A surface that mixes clustered carboxylates, arginines and exposed aromatic rings poses an awkward chemical problem: a binder must accommodate charges of both signs while covering the nonpolar patches between them. Such was the site on this target, a WGR domain-containing protein from Lysobacter maris, and the binder was an antibody Fv. Nothing here was measured experimentally; all structures and outcomes were computational predictions.

Target sequence: MAPGKGEHFATRDIYIDYDFEEVTYRWDHRLRRIYVRFYGEIESPGAVPHDNRPFTDALRFGREITRGDYERGFPRG

Starting design: VH: EVQLQQSGPELVKPGASVKMSCKASGYTFTRRRMHWVKQKPGQGLEWIGYIDPSDGDTKYNEKFKGKATLTSDKSSSTAYMELSSLTSEDSAVYYCARLSHEVYWGQGTLVTVSA VL: DIVMTQSPATLSVTPGDRVSLSCRASQSIGSALHWYRQKSHESPRLLIKYASTLESGIPSRFSGSGSGSDFTLSINSVEPEDVGVYYCQNSAQFPITFGSGTKLEIK

Here is the predicted structure of the unmutated complex.
């Protein structure tokens, strides 16, 4: 997945898998917030700042996943 | 208080194999990949590969395919690396490490290959 | 593979100096760059993550800057305890690669 999908961020939620960092992210387009879910865990409470660099790197080097993939999580035992 | 405790130094002959261990504590072993890194004396760091303890999945640097074999044992929270067909080029300190998100390094295992 | 090039190879300084260490990636890695210091006979220690985020417990005299392919680690006022070898690490994609290191010495 590459940067440059800005209009999607305004109109729908986006889910990103960043395999290198063993983490997934959820963009909530209505609240304009970023949430984090590490592999093997539930979604972390509270949003992360918009200047969160791992999220920015995830947009460049990660891959877009479905809501279902995000909600099922990436299991770790 | 995450700790990665590695096995002690090894002195081995060319052509032999060696297997070293990395025991993890302070976190749930199966939740994160364990990486291995080589450092020859006075030289830089080379990534060998990782193992995912949850399912045994591995990824290797092409340079170490056929040289290194990564395994783990969930019940003892221990990762292992075996090096085969040893030569003097394999003499190094070998580290286990968690390298994603939170970074922790073991203390290293010195391997010396000597005729 | 992403090649990480560090310069200079050795940097000899006097305590109190401000120093800068360079790391260049062979292709853009955004901000996915970590810096380590390794003291003699020790494991590497993370100093800066994601190009500019100071790791907890690291003194504020350390800072990182850059994005894309050119990165700098700065030490505002070098102290004797800062002696060691500094490595940058690609954290953007596999294989993980490190620079060849910059050795920091006190004159």
């Amino acid at each position: 997945m590459a940067p440059g999908k800005g209009e999607h961020f305004a109109t729908r939620d986006i889910y990103i898998d960043y395999d290198f960092e063993e983490v997934t992210y959820r963009w909530d387009h209505r609240l304009r917030r970023i949430y984090v879910r590490f592999y093997g865990e539930i979604e972390s409470p509270g949003a992360v700042p918009h200047d969160n660099r791992p999220f920015t790197d995830a947009l460049r080097f990660g891959r877009e996943i479905t809501r279902g993939d995000y909600e099922r999580g990436f299991p770790r035992g | 208080e995450v700790q990665l405790q590695q096995s002690g130094p090894e002195l081995v002959k060319p052509g032999a194999s060696v297997k070293m261990s990395c025991k993890a504590s302070g976190y749930t072993f199966t939740r994160r990949r364990m990486h291995w890194v080589k450092q020859k004396p006075g030289q830089g760091l080379e990534w060998i590969g990782y193992i995912d303890p949850s399912d045994g999945d591995t990824k290797y640097n092409e340079k170490f395919k056929g040289k290194a074999t990564l395994t783990s044992d969930k019940s003892s929270s221990t990762a292992y690396m075996e090096l085969s067909s040893l030569t003097s080029e394999d003499s190094a300190v070998y580290y286990c490490a968690r390298l994603s998100h939170e970074v922790y390094w073991g203390q290293g295992t010195l391997v010396t290959v000597s005729a | 593979d992403i090649v990480m090039t560090q310069s200079p190879a050795t940097l000899s300084v006097t305590p109190g100096d401000r120093v800068s260490l360079s790391c260049r990636a062979s292709q853009s890695i955004g901000s996915a760059l970590h810096w380590y210091r390794q003291k003699s006979h020790e494991s590497p220690r993370l100093l800066i993550k994601y190009a500019s985020t100071l790791e907890s417990g690291i003194p504020s005299r350390f800072s990182g800057s850059g994005s894309g392919s050119d990165f700098t680690l700065s030490i505002n006022s070098v102290e004797p305890e800062d002696v060691g070898v500094y490595y940058c690490q690609n954290s953007a994609q596999f294989p993980i690669t490190f620079g060849s290191g910059t050795k920091l010495e006190i004159k």

Numbering runs sequentially along each chain. Antibody residues are marked heavy-chain or light-chain, and residues without a chain label belong to the target. Each mutant was compared with the template, the best design up to that point.

The first mutant was heavy-chain R33K + light-chain S28D. The arginine had formed salt bridges with the target's Asp19 and Glu22 but lay near Arg76, while the serine grazed Arg60 and Phe61. The pair ranked better and became the template. Lysine kept the bridges without the close approach to Arg76, and aspartate paired with Arg60, so better charge matching at either position may have helped.

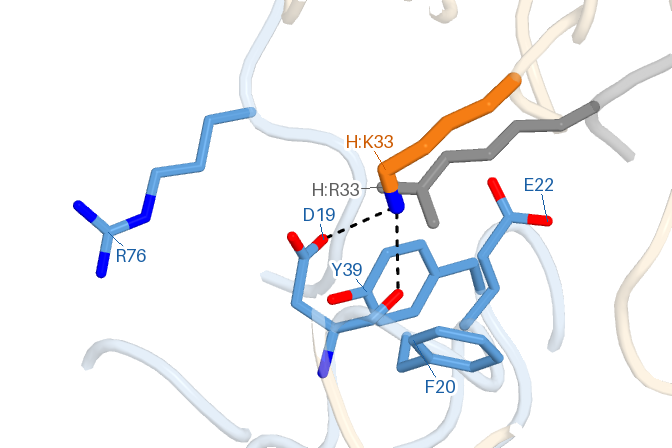
Heavy-chain R33K, with the old side chain gray, the new one orange, and target Asp19, Glu22 and Arg76 blue. Each close-up shows one of several predicted models, with close polar atoms joined by dashes; a bond that most other predictions lack is treated as absent in the text.

In heavy-chain R31N + light-chain S31N, the outgoing arginine had hydrogen-bonded to the Gly40 backbone, and the serine to Asp57. The ranking hardly moved, and the template stayed. The heavy-chain asparagine rested against Gly40 without the bond, while the light-chain one preserved the bonds to Asp57.

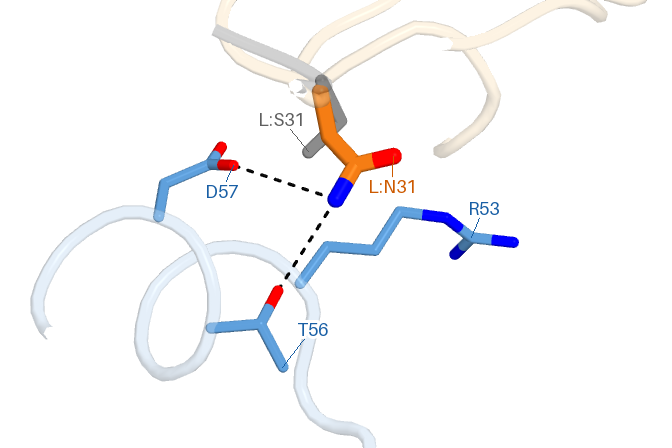
Light-chain S31N beside target Arg53, Thr56 and Asp57.

Heavy-chain S54L + light-chain N90Q replaced a serine lying against Pro75 and an asparagine at the edge of Phe20. The calculation disfavored it. Leucine extended its reach to Arg76 and Gly77, and glutamine made no lasting contact, leaving no clear cause for the decline.

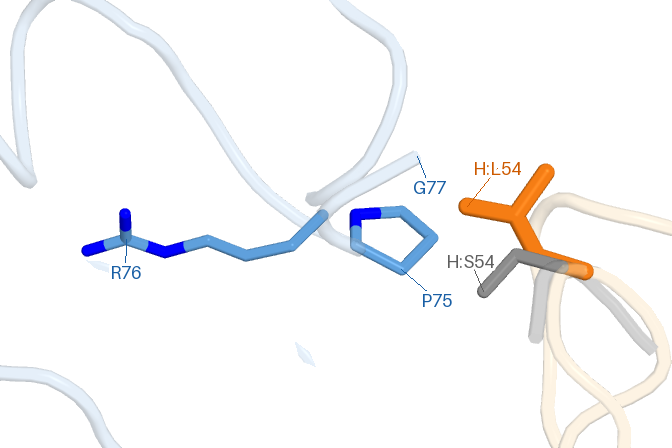
Heavy-chain S54L beside target Pro75, Arg76 and Gly77.

Heavy-chain K33H + light-chain I29F changed the lysine bridging Asp19 and Glu22 and an isoleucine that skimmed Asp57, Arg60 and Phe61. This mutant ranked worse. Histidine hydrogen-bonded to Asp19 but formed neither salt bridge. Phenylalanine remained peripheral, while nearby light-chain Ser31 and Ala32 lost their bonds to Asp57. Either loss could have mattered.

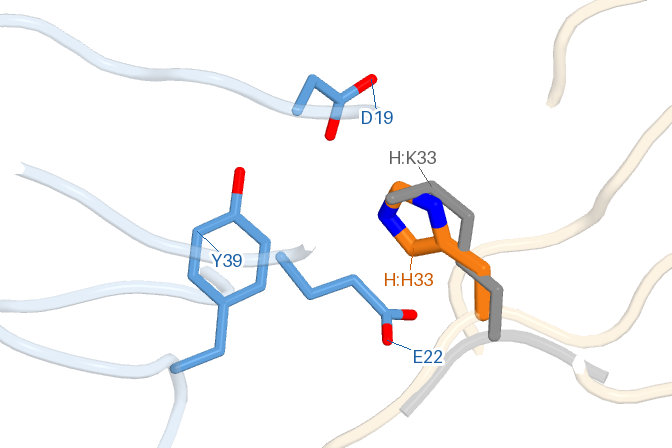
Heavy-chain K33H with target Asp19, Glu22 and Tyr39.

Light-chain Y50I + Q93I removed a tyrosine that touched Pro54 and hydrogen-bonded to Glu21 and Arg53, along with a glutamine that scarcely reached Phe20. The calculation favored the pair, and both were carried forward. The first isoleucine retained only the Pro54 contact, and the second settled against Phe61. Nonpolar packing plausibly made up for the lost hydrogen bonds.

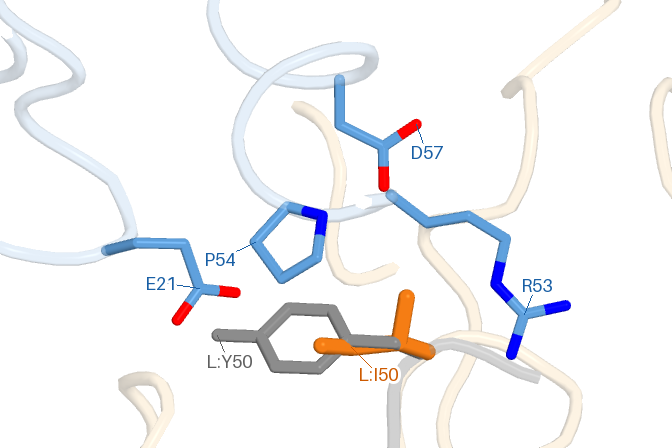
Light-chain Y50I with target Glu21, Arg53 and Pro54.

Next came light-chain G30E + F94M, at a glycine bordering Asp57, Arg60 and Phe61 and a phenylalanine resting on Phe20. It ranked far worse. Glutamate bridged to Arg60 but also approached Asp57, and methionine kept the Phe20 contact without an aromatic ring. Repulsion between acids or poorer packing may have contributed, and several heavy-chain contacts with Glu21 and Glu22 disappeared too.

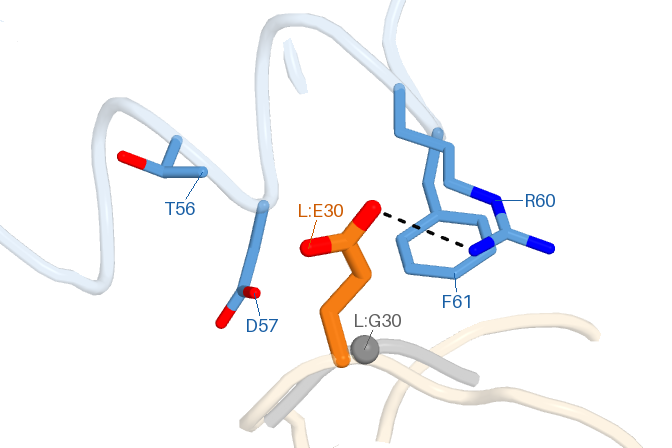
Light-chain G30E among target Asp57, Arg60 and Phe61.

Heavy-chain K33Y + light-chain S31N altered the lysine paired with Asp19 and Glu22 and the serine bonded to Asp57. The calculation strongly disfavored this mutant and could not place it reliably on the target. Because the asparagine had been tolerated in another pairing, suspicion fell on putting a bulky, neutral ring between the acids.

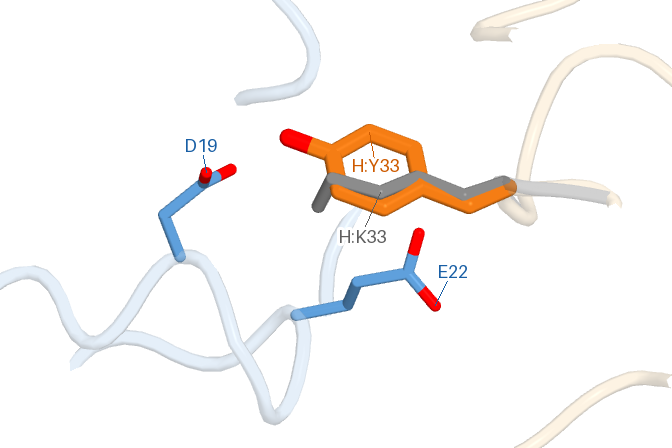
Heavy-chain K33Y laid onto the earlier design's pose, with target Asp19 and Glu22.

Heavy-chain Y50N + light-chain S31I exchanged a tyrosine in marginal contact with Asp19 and that same Asp57-bonded serine. The result ranked far worse. Asparagine had no stable contact, while isoleucine lay against Arg53 and Pro54 and kept only the backbone bond to Asp57. Heavy-chain Arg32 and His101 lost links to Glu22 and Glu21, respectively, suggesting a wider disturbance that could not be assigned to either mutation.

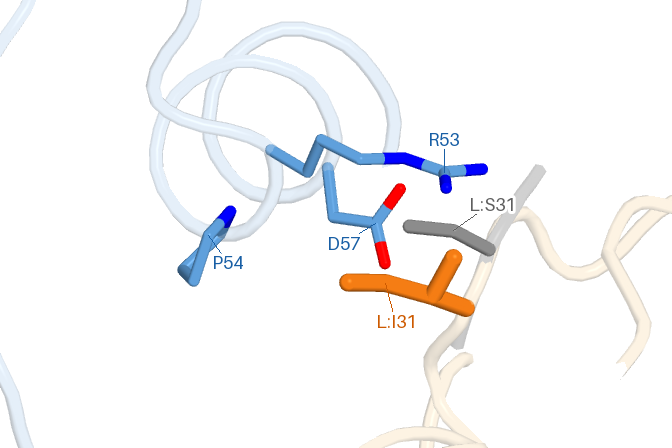
Light-chain S31I with target Arg53, Pro54 and Asp57.

In light-chain A32G + S52D, the alanine had brushed Tyr18 and Asp57, and the serine had hydrogen-bonded to Arg53. This combination ranked better and took over as template. Aspartate formed a salt bridge with Arg53, while glycine hardly touched Asp57. The new charge pair offered a likely explanation, although removing the methyl group may also have eased the fit.

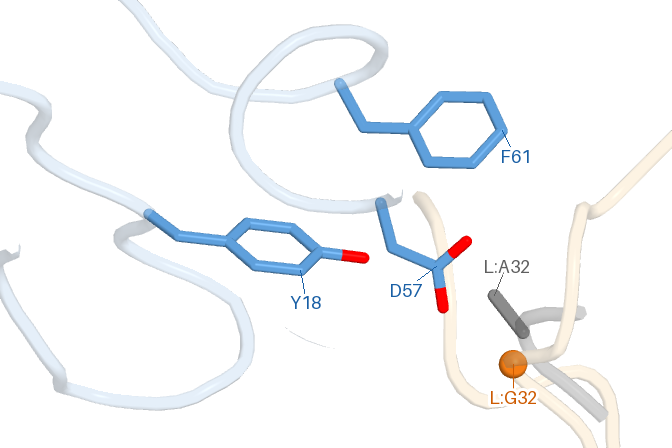
Light-chain A32G near target Tyr18, Asp57 and Phe61.

Heavy-chain R32Y + S54R replaced an arginine that bridged Glu22 and Glu41 and bonded to the Tyr39 backbone, plus the serine on Pro75. It was heavily disfavored. Tyrosine merely leaned on Glu22, and the new arginine met Phe74 close to Arg76. Positive charge had in effect moved from an acidic neighborhood to a basic one, probably a poor exchange.

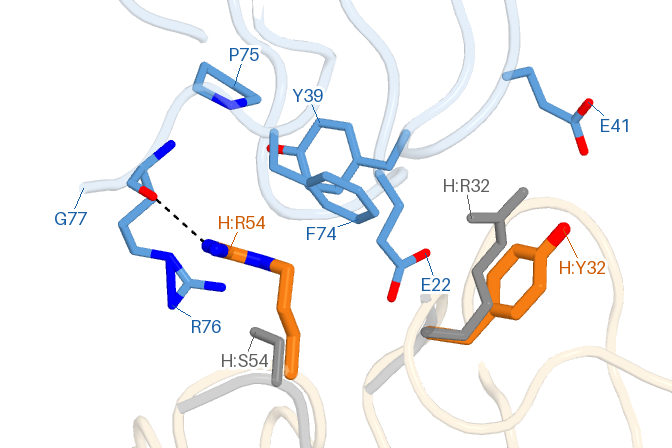
Heavy-chain R32Y + S54R with target Glu22, Tyr39, Glu41, Phe74 and Arg76.

Heavy-chain T30N + light-chain S31W involved a threonine at the fringe of Pro75 and the serine contacting Arg53 and Asp57. The calculation had no real preference, so the template was retained. Asparagine stayed peripheral. Tryptophan spread across Arg53, Thr56 and Asp57 and kept the backbone bond, perhaps compensating for the missing side-chain bond.

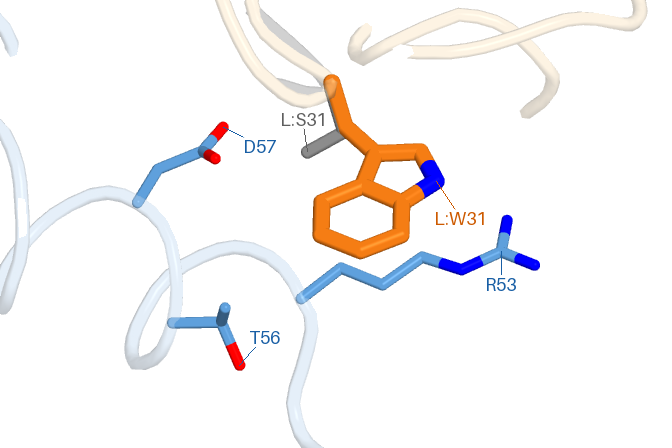
Light-chain S31W beside target Arg53, Thr56 and Asp57.

Heavy-chain T30L + light-chain A92M changed the same threonine near Pro75 and an alanine that touched Phe61 and bonded through its backbone to Tyr18. It ranked worse. Leucine remained marginal, whereas methionine added packing against Tyr18 and Asp57. The contacts did not explain the setback.

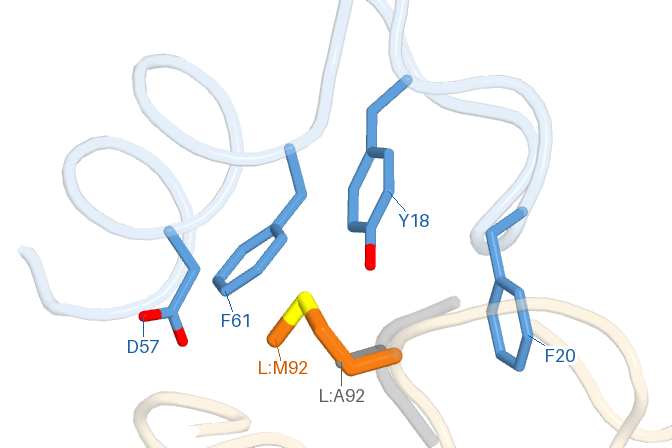
Light-chain A92M among target Tyr18, Asp57 and Phe61.

Light-chain I29P + G32K replaced residues that both grazed Asp57, the isoleucine also skirting Arg60 and Phe61. The mutant was disfavored by a wide margin. Proline made little contact, and lysine pressed against Tyr18, Glu21 and Asp57 without forming a salt bridge. Crowding, an unpaired charge or a loop reshaped by proline could each have been responsible.

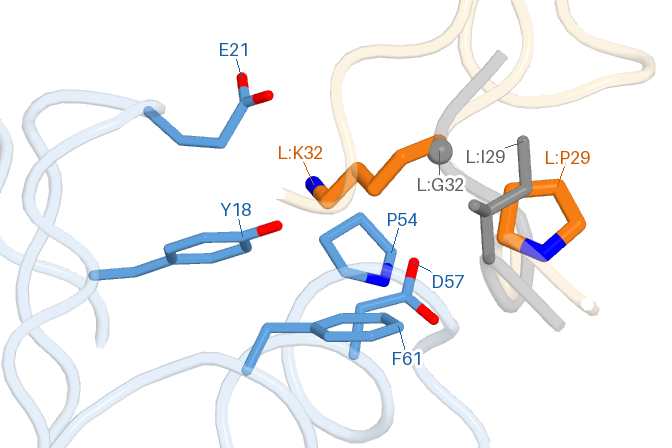
Light-chain I29P + G32K with target Tyr18, Glu21, Asp57 and Phe61.

Light-chain D52T + I93V altered the aspartate paired with Arg53 and the isoleucine on Phe61. It ranked about level with the template and was not adopted. Valine still reached Phe61, but threonine gave up the salt bridge, which suggested that this charge pair was not essential.

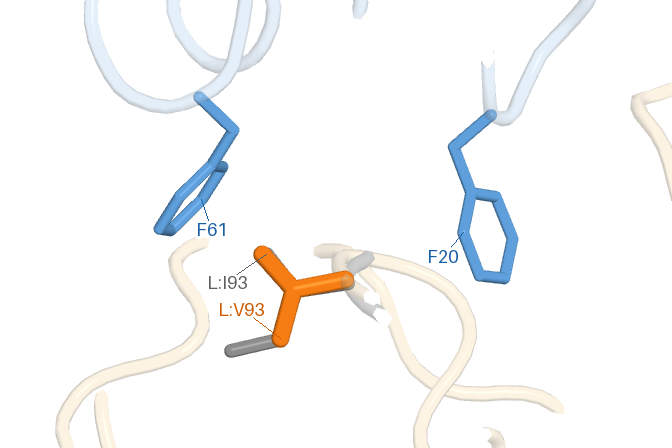
Light-chain I93V near target Phe20 and Phe61.

In heavy-chain S100T + light-chain S91R, the serines had hydrogen-bonded to Glu22 and Glu21, respectively. The calculation disfavored the change. Threonine preserved its predecessor's contacts, and arginine gained a salt bridge with Glu21, but heavy-chain Arg32 and Lys33 lost some packing. Added bulk may have unsettled the fit around the acids.

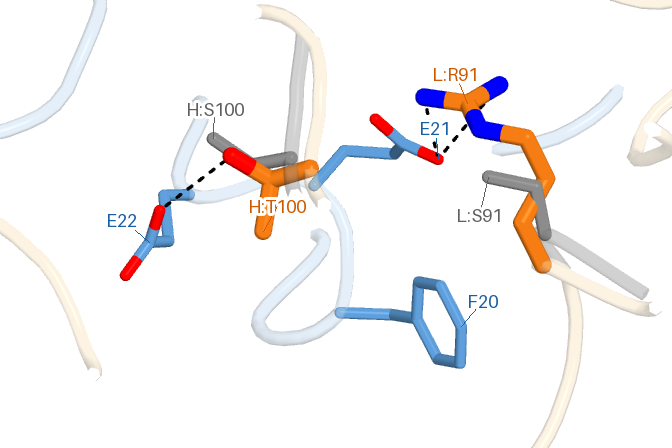
Heavy-chain S100T + light-chain S91R with target Phe20, Glu21 and Glu22.

Heavy-chain D52N + V103T changed an aspartate that by then only brushed Pro75 and a valine with no persistent target contact. The pair ranked better and became the template. Neither new residue engaged the target more closely, though heavy-chain His101 gained a hydrogen bond to the Glu21 backbone. That bond had also appeared in disfavored mutants, so the reason remained uncertain.

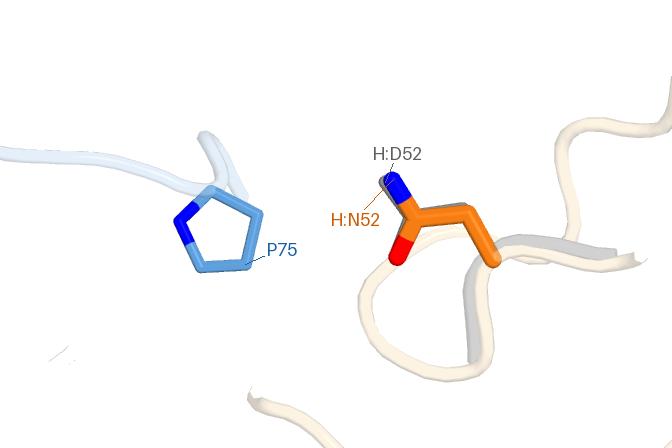
Heavy-chain D52N near target Pro75.

Heavy-chain S54A + light-chain S91L replaced serines resting against Pro75 and Phe20, respectively. This mutant ranked worse. Alanine kept the Pro75 contact. Leucine touched Phe20 and Glu21 and made a backbone bond to Tyr18, while light-chain Ala92 lost its own. As with arginine there, a larger side chain may have shifted the local fit.

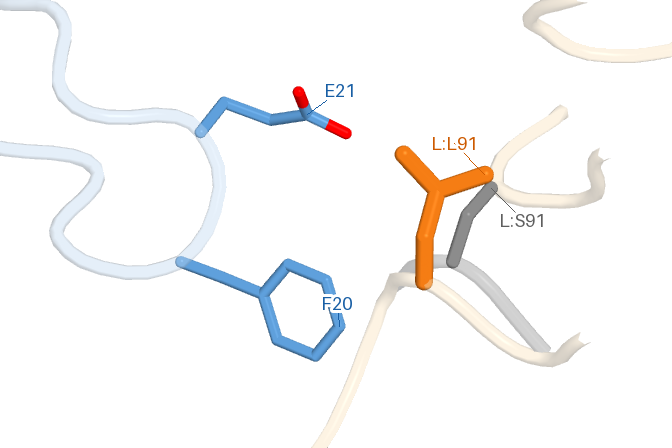
Light-chain S91L beside target Phe20 and Glu21.

The best design overall carried heavy-chain R33K + D52N + V103T and light-chain S28D + A32G + Y50I + S52D + Q93I. It ranked far better than the starting design, and its interface was predicted with confidence.

Final design: VH: EVQLQQSGPELVKPGASVKMSCKASGYTFTRRKMHWVKQKPGQGLEWIGYINPSDGDTKYNEKFKGKATLTSDKSSSTAYMELSSLTSEDSAVYYCARLSHETYWGQGTLVTVSA VL: DIVMTQSPATLSVTPGDRVSLSCRASQDIGSGLHWYRQKSHESPRLLIKIADTLESGIPSRFSGSGSGSDFTLSINSVEPEDVGVYYCQNSAIFPITFGSGTKLEIK

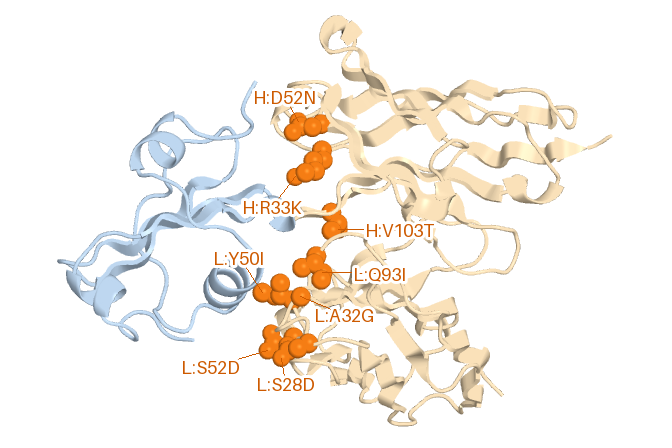
The final complex, with the target pale blue, the binder pale orange, and side chains that differ from the start as orange spheres.

The predictions favored a binder that matched this target's charges locally. Heavy-chain Arg32 and Lys33 supplied positive charge to Asp19, Glu22 and Glu41, supported by hydrogen bonds from heavy-chain Ser100 and His101. Light-chain Asp28 and Asp52 faced Arg60 and Arg53, although the latter bridge appeared dispensable. Light-chain position 31 held Asp57 and accepted serine, asparagine or tryptophan. Nonpolar side chains covered the rest: light-chain Phe94 and Ile96 on Phe20, light-chain Ala92 and Ile93 on Phe61, and light-chain Ile50 on Pro54.

The calculation disfavored mutants that neutralized heavy-chain position 32 or 33, brought like charges near Asp57 or Arg76, or enlarged the small residues at light-chain positions 32, 91 and 92 or heavy-chain position 54. Since mutations came in pairs, these preferences remained inferences, but together they favored preserving the fit around the acidic cluster over adding bulk for extra contact.